Tuning a nanobody against a DUF4926 domain-containing protein

The target is a DUF4926 domain-containing protein, or possibly one domain of it: MEFNQYDVVKVLEIHNPEKLKGCGSGIGYSSPKIGDIGTIVEIYTDPFLGYDIECSDEQGITKWLTTFQPSEIKMELV

The starting binder is a 123-residue nanobody: QVQLVESGGGLVQAGGSLRLSCAASGATSSLKYWTWFRQAPGKEREFVAAVQNSGSRTTYLPSVKGRFTISRDNAKNTVYLQMSSLKPEDTAVYYCGGQPFLTFSDGDENAYWGQGTQVTVSS

Co-folded model of the target and the binder:
């Protein structure tokens, strides 16, 4: 599936979710989880395709900002 | 390789201000984000702030938003953390971090870290 910058997406699956726990390097104050709604704020093509996804709380404060390769996440347009 | 050296820490009274600096060298163009983390004794490392390497988007820990400002001087390869309205709970070792292209599944192993600078806020 092709996604574009500023698409709003829902997280459906996270592959290898054990890497989210105990990582300690994540940007934000929480980890991605299934059901979260996020915005693709940046798309990287070098060294490979990656989506920067930002999930914010109701006050607009970033909960998490995480880069996913397509193989690491299943998501759908909202 | 990227090398990061923090400076500017010290002892300050509550309500005071400090500016931390992070001097970077090496292949810094490969980084996606610059970050500040902190760690108090007996606690886990905590994200504080981030700024894009190639843009101006910033992200902050909620408890420091409005008090801390991350910024970058691209010409000097230096990242700053301006801290104001400091509280005793801000006491920690502050680490500058450089985040290359990392996915969540890469974990911490590809991030670059400095040695840390101590910030102590007395009441």
């Amino acid at each position: 599936m092709e996604f574009n910058q500023y698409d709003v997406v829902k997280v459906l699956e996270i592959h290898n979710p054990e890497k989210l726990k105990g990582c300690g390097s994540g940007i934000g104050y929480s980890s991605p989880k299934i059901g979260d709604i996020g915005t693709i704020v940046e798309i990287y093509t070098d060294p490979f395709l990656g989506y920067d996804i930002e999930c914010s709380d109701e006050q607009g404060i970033t909960k998490w900002l995480t880069t996913f390769q397509p193989s690491e996440i299943k998501m759908e347009l909202v | 390789q990227v090398q990061l050296v923090e400076s500017g820490g010290g002892l300050v009274q509550a309500g005071g201000s400090l500016r931390l600096s992070c001097a970077a060298s090496g292949a810094t163009s490969s980084l996606k984000y610059w970050t500040w983390f902190r760690q108090a004794p007996g606690k886990e490392r905590e994200f504080v702030a981030a700024v894009q390497n190639s843009g101006s988007r910033t992200t902050y820990l909620p408890s420091v938003k409005g008090r801390f400002t991350i910024s970058r001087d691209n010409a000097k390869n230096t990242v700053y953390l301006q801290m104001s309205s400091l509280k005793p709970e801000d006491t920690a070792v502050y680490y500058c971090g450089g985040q290359p292209f990392l996915t969540f599944s890469d974990g911490d192993e590809n991030a670059y870290w400095g040695q840390g600078t101590q910030v102590t806020v007395s009441s």

The site combines a glycine-rich target loop, K21 to P32, with strands carrying acidic E42, D52 and E54 and the stretch W64 to T67. Binder Y33, T35, F47 and A50 gather around target I27, while binder F37 and R45 meet the loop near G24. Numbering is sequential along each chain and follows no antibody scheme.

All structures and outcomes here are computed predictions, untested by experiment. Each design is made from, and compared with, the best so far, called the template.

Q: Which better describes the K32→Y/F104→L design: a stronger binder than the template, or a weaker one?

A: A far weaker one, by prediction. In the template, binder K32 forms a salt bridge with target D52 and a hydrogen bond to T67, while binder F104 rests against target I14, K19, L20, F68 and E72. Tyrosine removes a charge and leucine offers less surface. Either could matter, but the design cannot be placed reliably on the target.

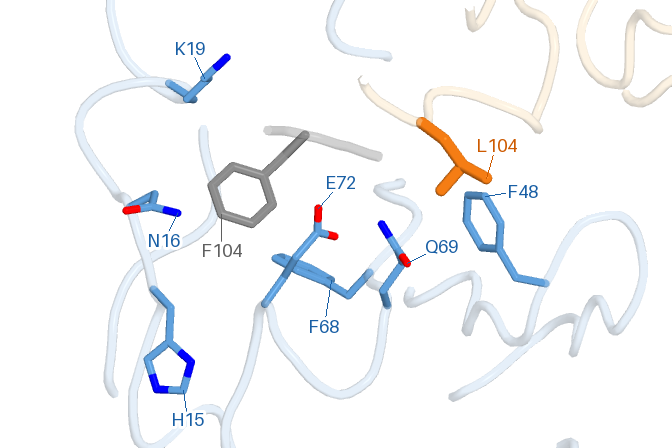
F104→L laid onto the template's pose near target K19, F68 and E72, with the old side chain gray, the new one orange and target residues blue. Here and below, any dashes link polar atoms that lie close in one sampled model; the text goes by what most predictions agree on, which may be fewer bonds.

Q: May I ask whether F101→R/A111→G is bad news for binding?

A: No, the prediction is neither good nor bad, and the template stays. In CDR3, binder F101 lies against target Y44 and P47, whereas arginine finds no lasting partner. Binder G111 just grazes target G24, and the pose shifts. The aromatic ring at 101 appears dispensable.

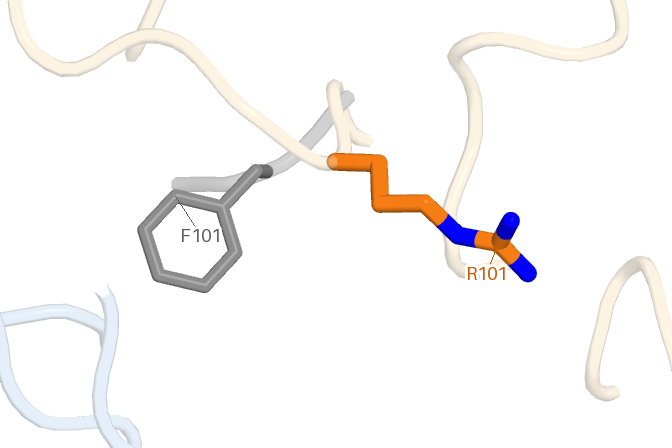
F101→R, with the old binder laid onto the new pose and no target residue close enough to draw.

Q: Does binding rise after L102→I/G107→S?

A: No, predicted binding stays about flat. Binder position 102 loses its faint touch on target T67, while S107, also in CDR3, gains a hydrogen bond to target E18. Such a bond may earn little because it competes with water. Neither substitution is kept.

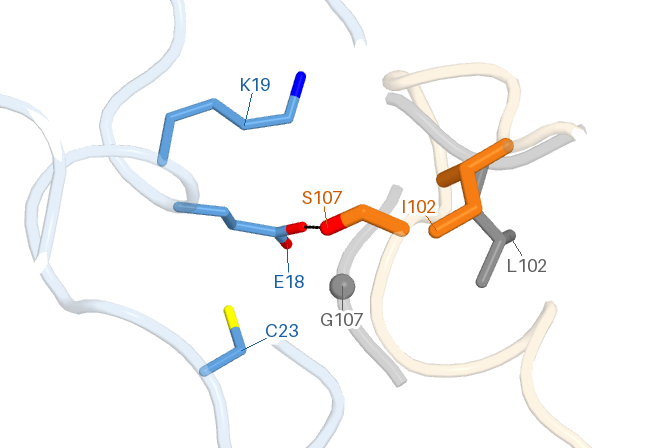
G107→S and L102→I, with target E18, K19 and C23.

Q: Does K32→Y/T59→N strengthen or weaken the complex?

A: It weakens the modelled complex. Binder T59, in CDR2, normally sits against target T62, but no dependable pose shows what asparagine does. Both designs with tyrosine at binder position 32 fare poorly, hinting that the lysine's charge matters, though neither isolates it.

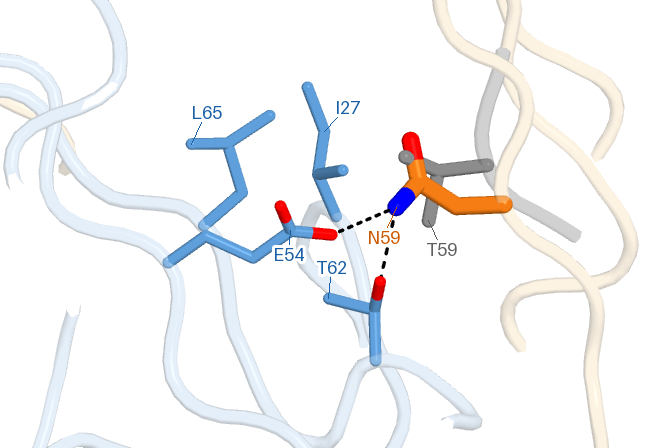
T59→N, with target I27, E54, T62 and L65.

Q: Would F101→R/L102→P disrupt binding to the target?

A: No, it enhances predicted binding, and this becomes the template. Where binder L102 only brushed target T67, proline nestles against D52 and L65 in a shifted pose. Binder R101 keeps contact with target Y44 but not P47. Proline may stiffen CDR3 in a shape that suits the strands, although its effect is not separated from the arginine's.

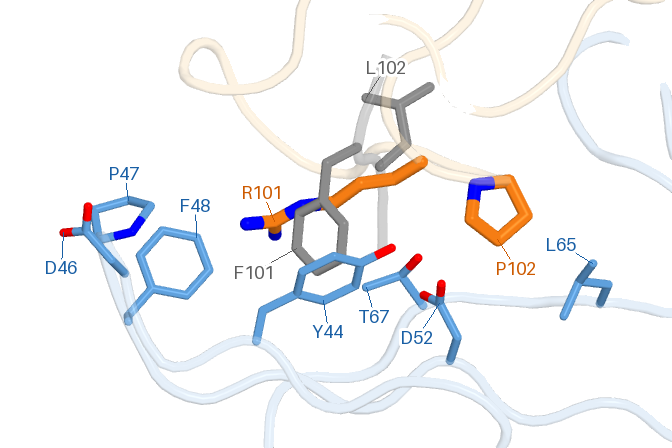
F101→R/L102→P, with the old binder laid onto the new pose near target Y44, D52, L65 and T67.

Q: Is the interaction likely to be reinforced by T59→V?

A: No, it is predicted to be left much as is, so threonine stays. The similarly sized valine still meets target T62 and adds I27, while binder K65 loses contact with target I61. The hydroxyl at binder position 59 seems unnecessary in this template.

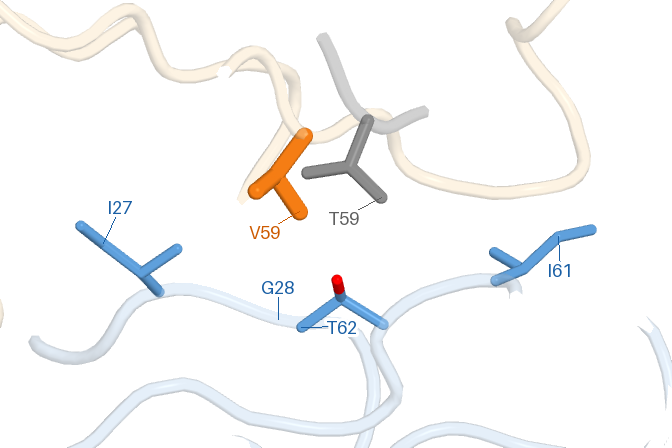
T59→V, with target I27, G28, I61 and T62.

Q: Is the T59→E/T103→V design a stronger binder than the template, or a weaker one?

A: A much weaker one is predicted, with no trustworthy pose. In the template, binder T103 lies against target T66 and hydrogen-bonds to the T67 backbone, which valine's side chain cannot do. Glutamate puts a longer, charged group where binder T59 met target T62. Either change could be responsible.

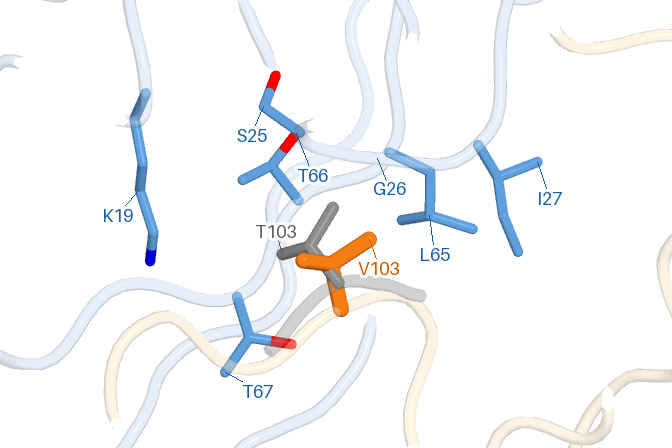
T103→V, with target residues including L65, T66 and T67.

Q: If you don't mind my asking, is R57→Y/F104→R bad news for binding?

A: No, it is very good news for predicted binding, and both substitutions enter the template. Binder F104 has by now only a glancing contact with target S25. Arginine reaches along target K19, G26, S31 and P32, hydrogen-bonding to T66 and the backbone of K21, G22 and S30. Its several hydrogen-bond donors plausibly suit a loop with accessible backbone carbonyls. Meanwhile, binder position 57 trades a salt bridge with target E54 for a hydrogen bond to T62 and packing against L65. The gain belongs to the pair.

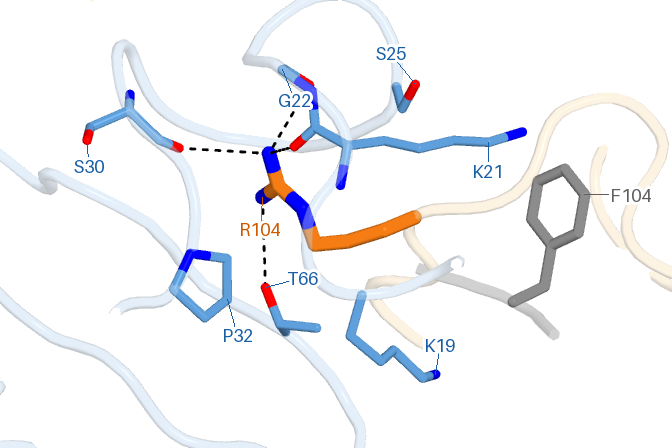
F104→R, with the old binder laid onto the new pose near target K21, G22, S30 and T66.

Q: Can you determine whether binding rises after Y57→H/R104→Y?

A: Computed binding falls steeply. Binder H57 loses the hold on target T62 and L65. Binder Y104 still bonds to the backbone of target S30, but the bonds to K21, G22 and T66 disappear. One hydroxyl apparently cannot replace arginine's network, though both positions may contribute to the fall.

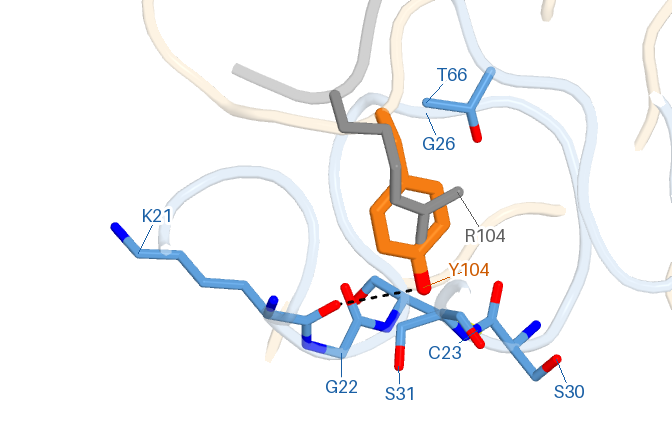
R104→Y, with target residues including K21, G22, S30 and T66.

Q: Does P100→I strengthen or weaken the complex?

A: It strengthens the predicted complex and is carried forward. Binder P100 has a backbone hydrogen bond to target Y44, yet isoleucine makes no persistent contact, so direct contacts do not explain the gain. Elsewhere, binder K32 gains packing against target E42, and binder Q99 against target I27. Removing this proline may let neighbouring residues settle better.

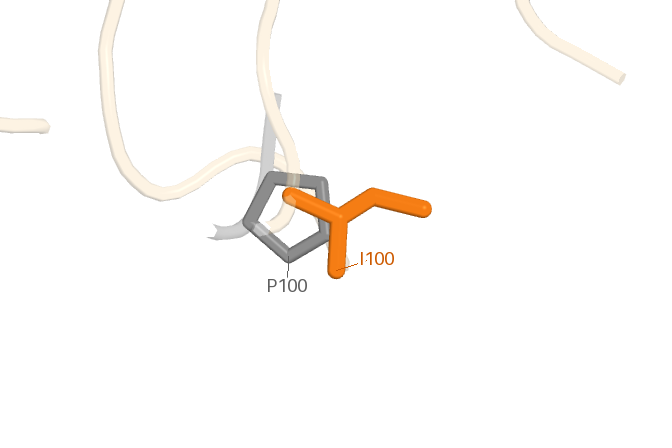
P100→I, with no target residue near enough to draw.

Q: Would Y33→R/Q99→L disrupt binding?

A: Yes, modelled binding is badly disrupted. Binder R33 keeps the tyrosine's contacts with target I27 and L65 and adds a salt bridge to D52, while binder position 99 moves from target I27 to G24. The pose shifts, however, and binder K32 loses its salt bridge with target E42. The new charge pair may come at the expense of a better arrangement.

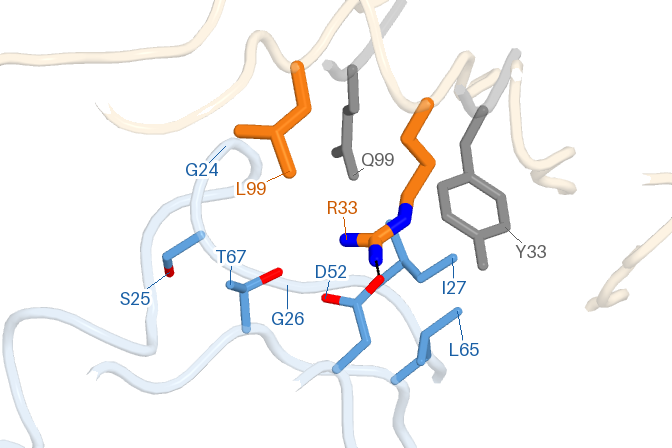
Y33→R/Q99→L, with target residues including G24, I27, D52 and L65.

Q: Is Q99→F/N110→Y likely to reinforce the interaction?

A: No, it is expected to undermine it severely. Binder F99 touches target G26 as well as I27, and binder position 110 has no stable contact before or after. The pose shifts, and binder F37 leaves target S25 and G26 for C23. The bulky ring at 99 may displace the loop from the framework, although Y110 cannot be excluded as a cause.

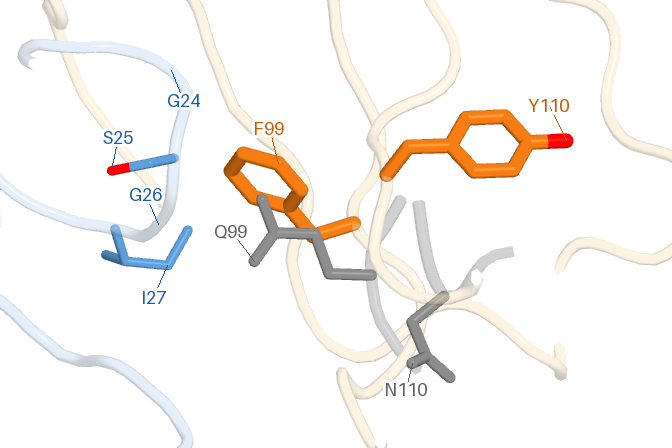
Q99→F/N110→Y, with target G24, S25, G26 and I27.

Q: Which better describes the W34→M/D106→E design: stronger than the template, or weaker?

A: Neither; it is predicted to bind about equally and is not kept. Binder position 34 has no regular target partner with either side chain. Binder D106 hydrogen-bonds to target S25, whereas the longer glutamate merely skims G24 and S25. A new backbone bond between binder F47 and target C23 may compensate.

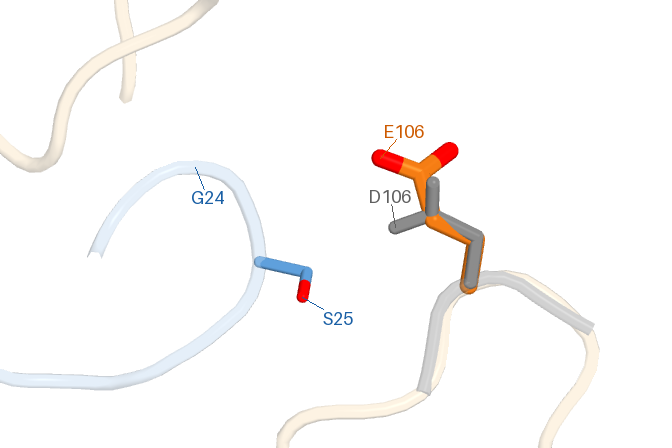
D106→E, with target G24 and S25.

Q: Might I ask whether K32→A/R101→L is bad news for binding?

A: Yes, very bad news, according to the prediction. Alanine cannot reproduce binder K32's salt bridge with target E42, and leucine replaces the arginine lying against target Y44 and T67. No reliable pose emerges, but losing two positive charges beside an acidic surface is a plausible cause.

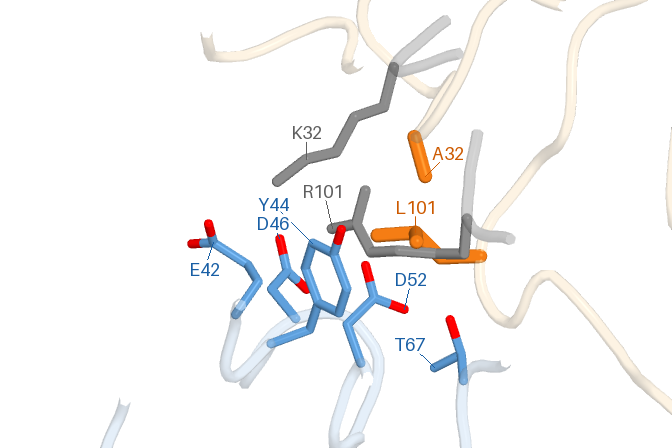
R101→L and K32→A, with target E42, Y44, D46, D52 and T67.

Q: Does binding rise after K32→R/R104→W?

A: No, predicted binding drops sharply. Binder R32 stays positive but engages target Y44 in place of E42. Binder W104 spreads across the target loop and bonds to G22 and T66, yet lacks arginine's bonds to the I27 and S30 backbone. Binder P102 also loses target D52 and T66. Preserving charge at one position and adding bulk at the other is apparently not enough.

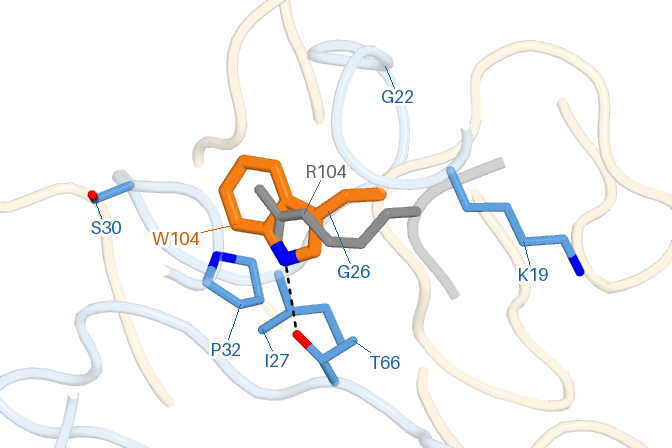
R104→W, with target residues including G22, I27, S30 and T66.

Q: Does R101→H strengthen or weaken the complex?

A: It weakens the computed complex. Histidine retains contact with target Y44 and T67 and even adds a hydrogen bond to T67, while binder Q99 loses target I27. The local contacts do not explain the decline. Arginine's charge may help near the acidic strands in this pose.

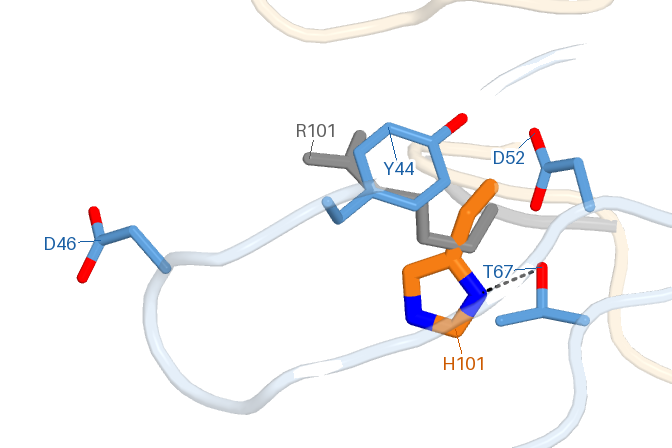
R101→H, with target Y44, D46, D52 and T67.

The best design overall carries R57→Y/P100→I/F101→R/L102→P/F104→R. It has a confidently modelled interface and is predicted to bind far better than the start. Its sequence is: QVQLVESGGGLVQAGGSLRLSCAASGATSSLKYWTWFRQAPGKEREFVAAVQNSGSYTTYLPSVKGRFTISRDNAKNTVYLQMSSLKPEDTAVYYCGGQIRPTRSDGDENAYWGQGTQVTVSS

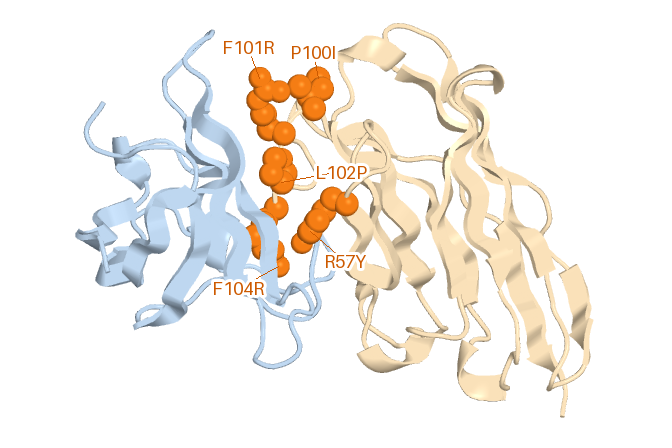
The whole final complex, with the target pale blue, the binder pale orange and side chains that differ from the start as orange spheres.

The predictions favor a binder that holds both the target's glycine-rich loop and its strands. On the loop side, that means arginine at binder position 104, hydrogen-bonding to the target backbone. Binder Y33, T35, F47, A50 and Q99 surround target I27, with binder F37 and R45 alongside the loop, though most of these positions are never varied.

On the strand side, they favor binder lysine at 32 paired with target E42, tyrosine at 57 against target T62 and L65, arginine at 101 on target Y44, and proline at 102 against target D52 and L65 to T67. Isoleucine at binder position 100 appears to help indirectly.

They disfavor histidine at binder position 101. With less certainty, because the evidence comes from paired substitutions, they also argue against replacing binder K32, exchanging R104 for an aromatic residue, introducing charge at 33 or 59, or putting a large hydrophobic side chain at 99.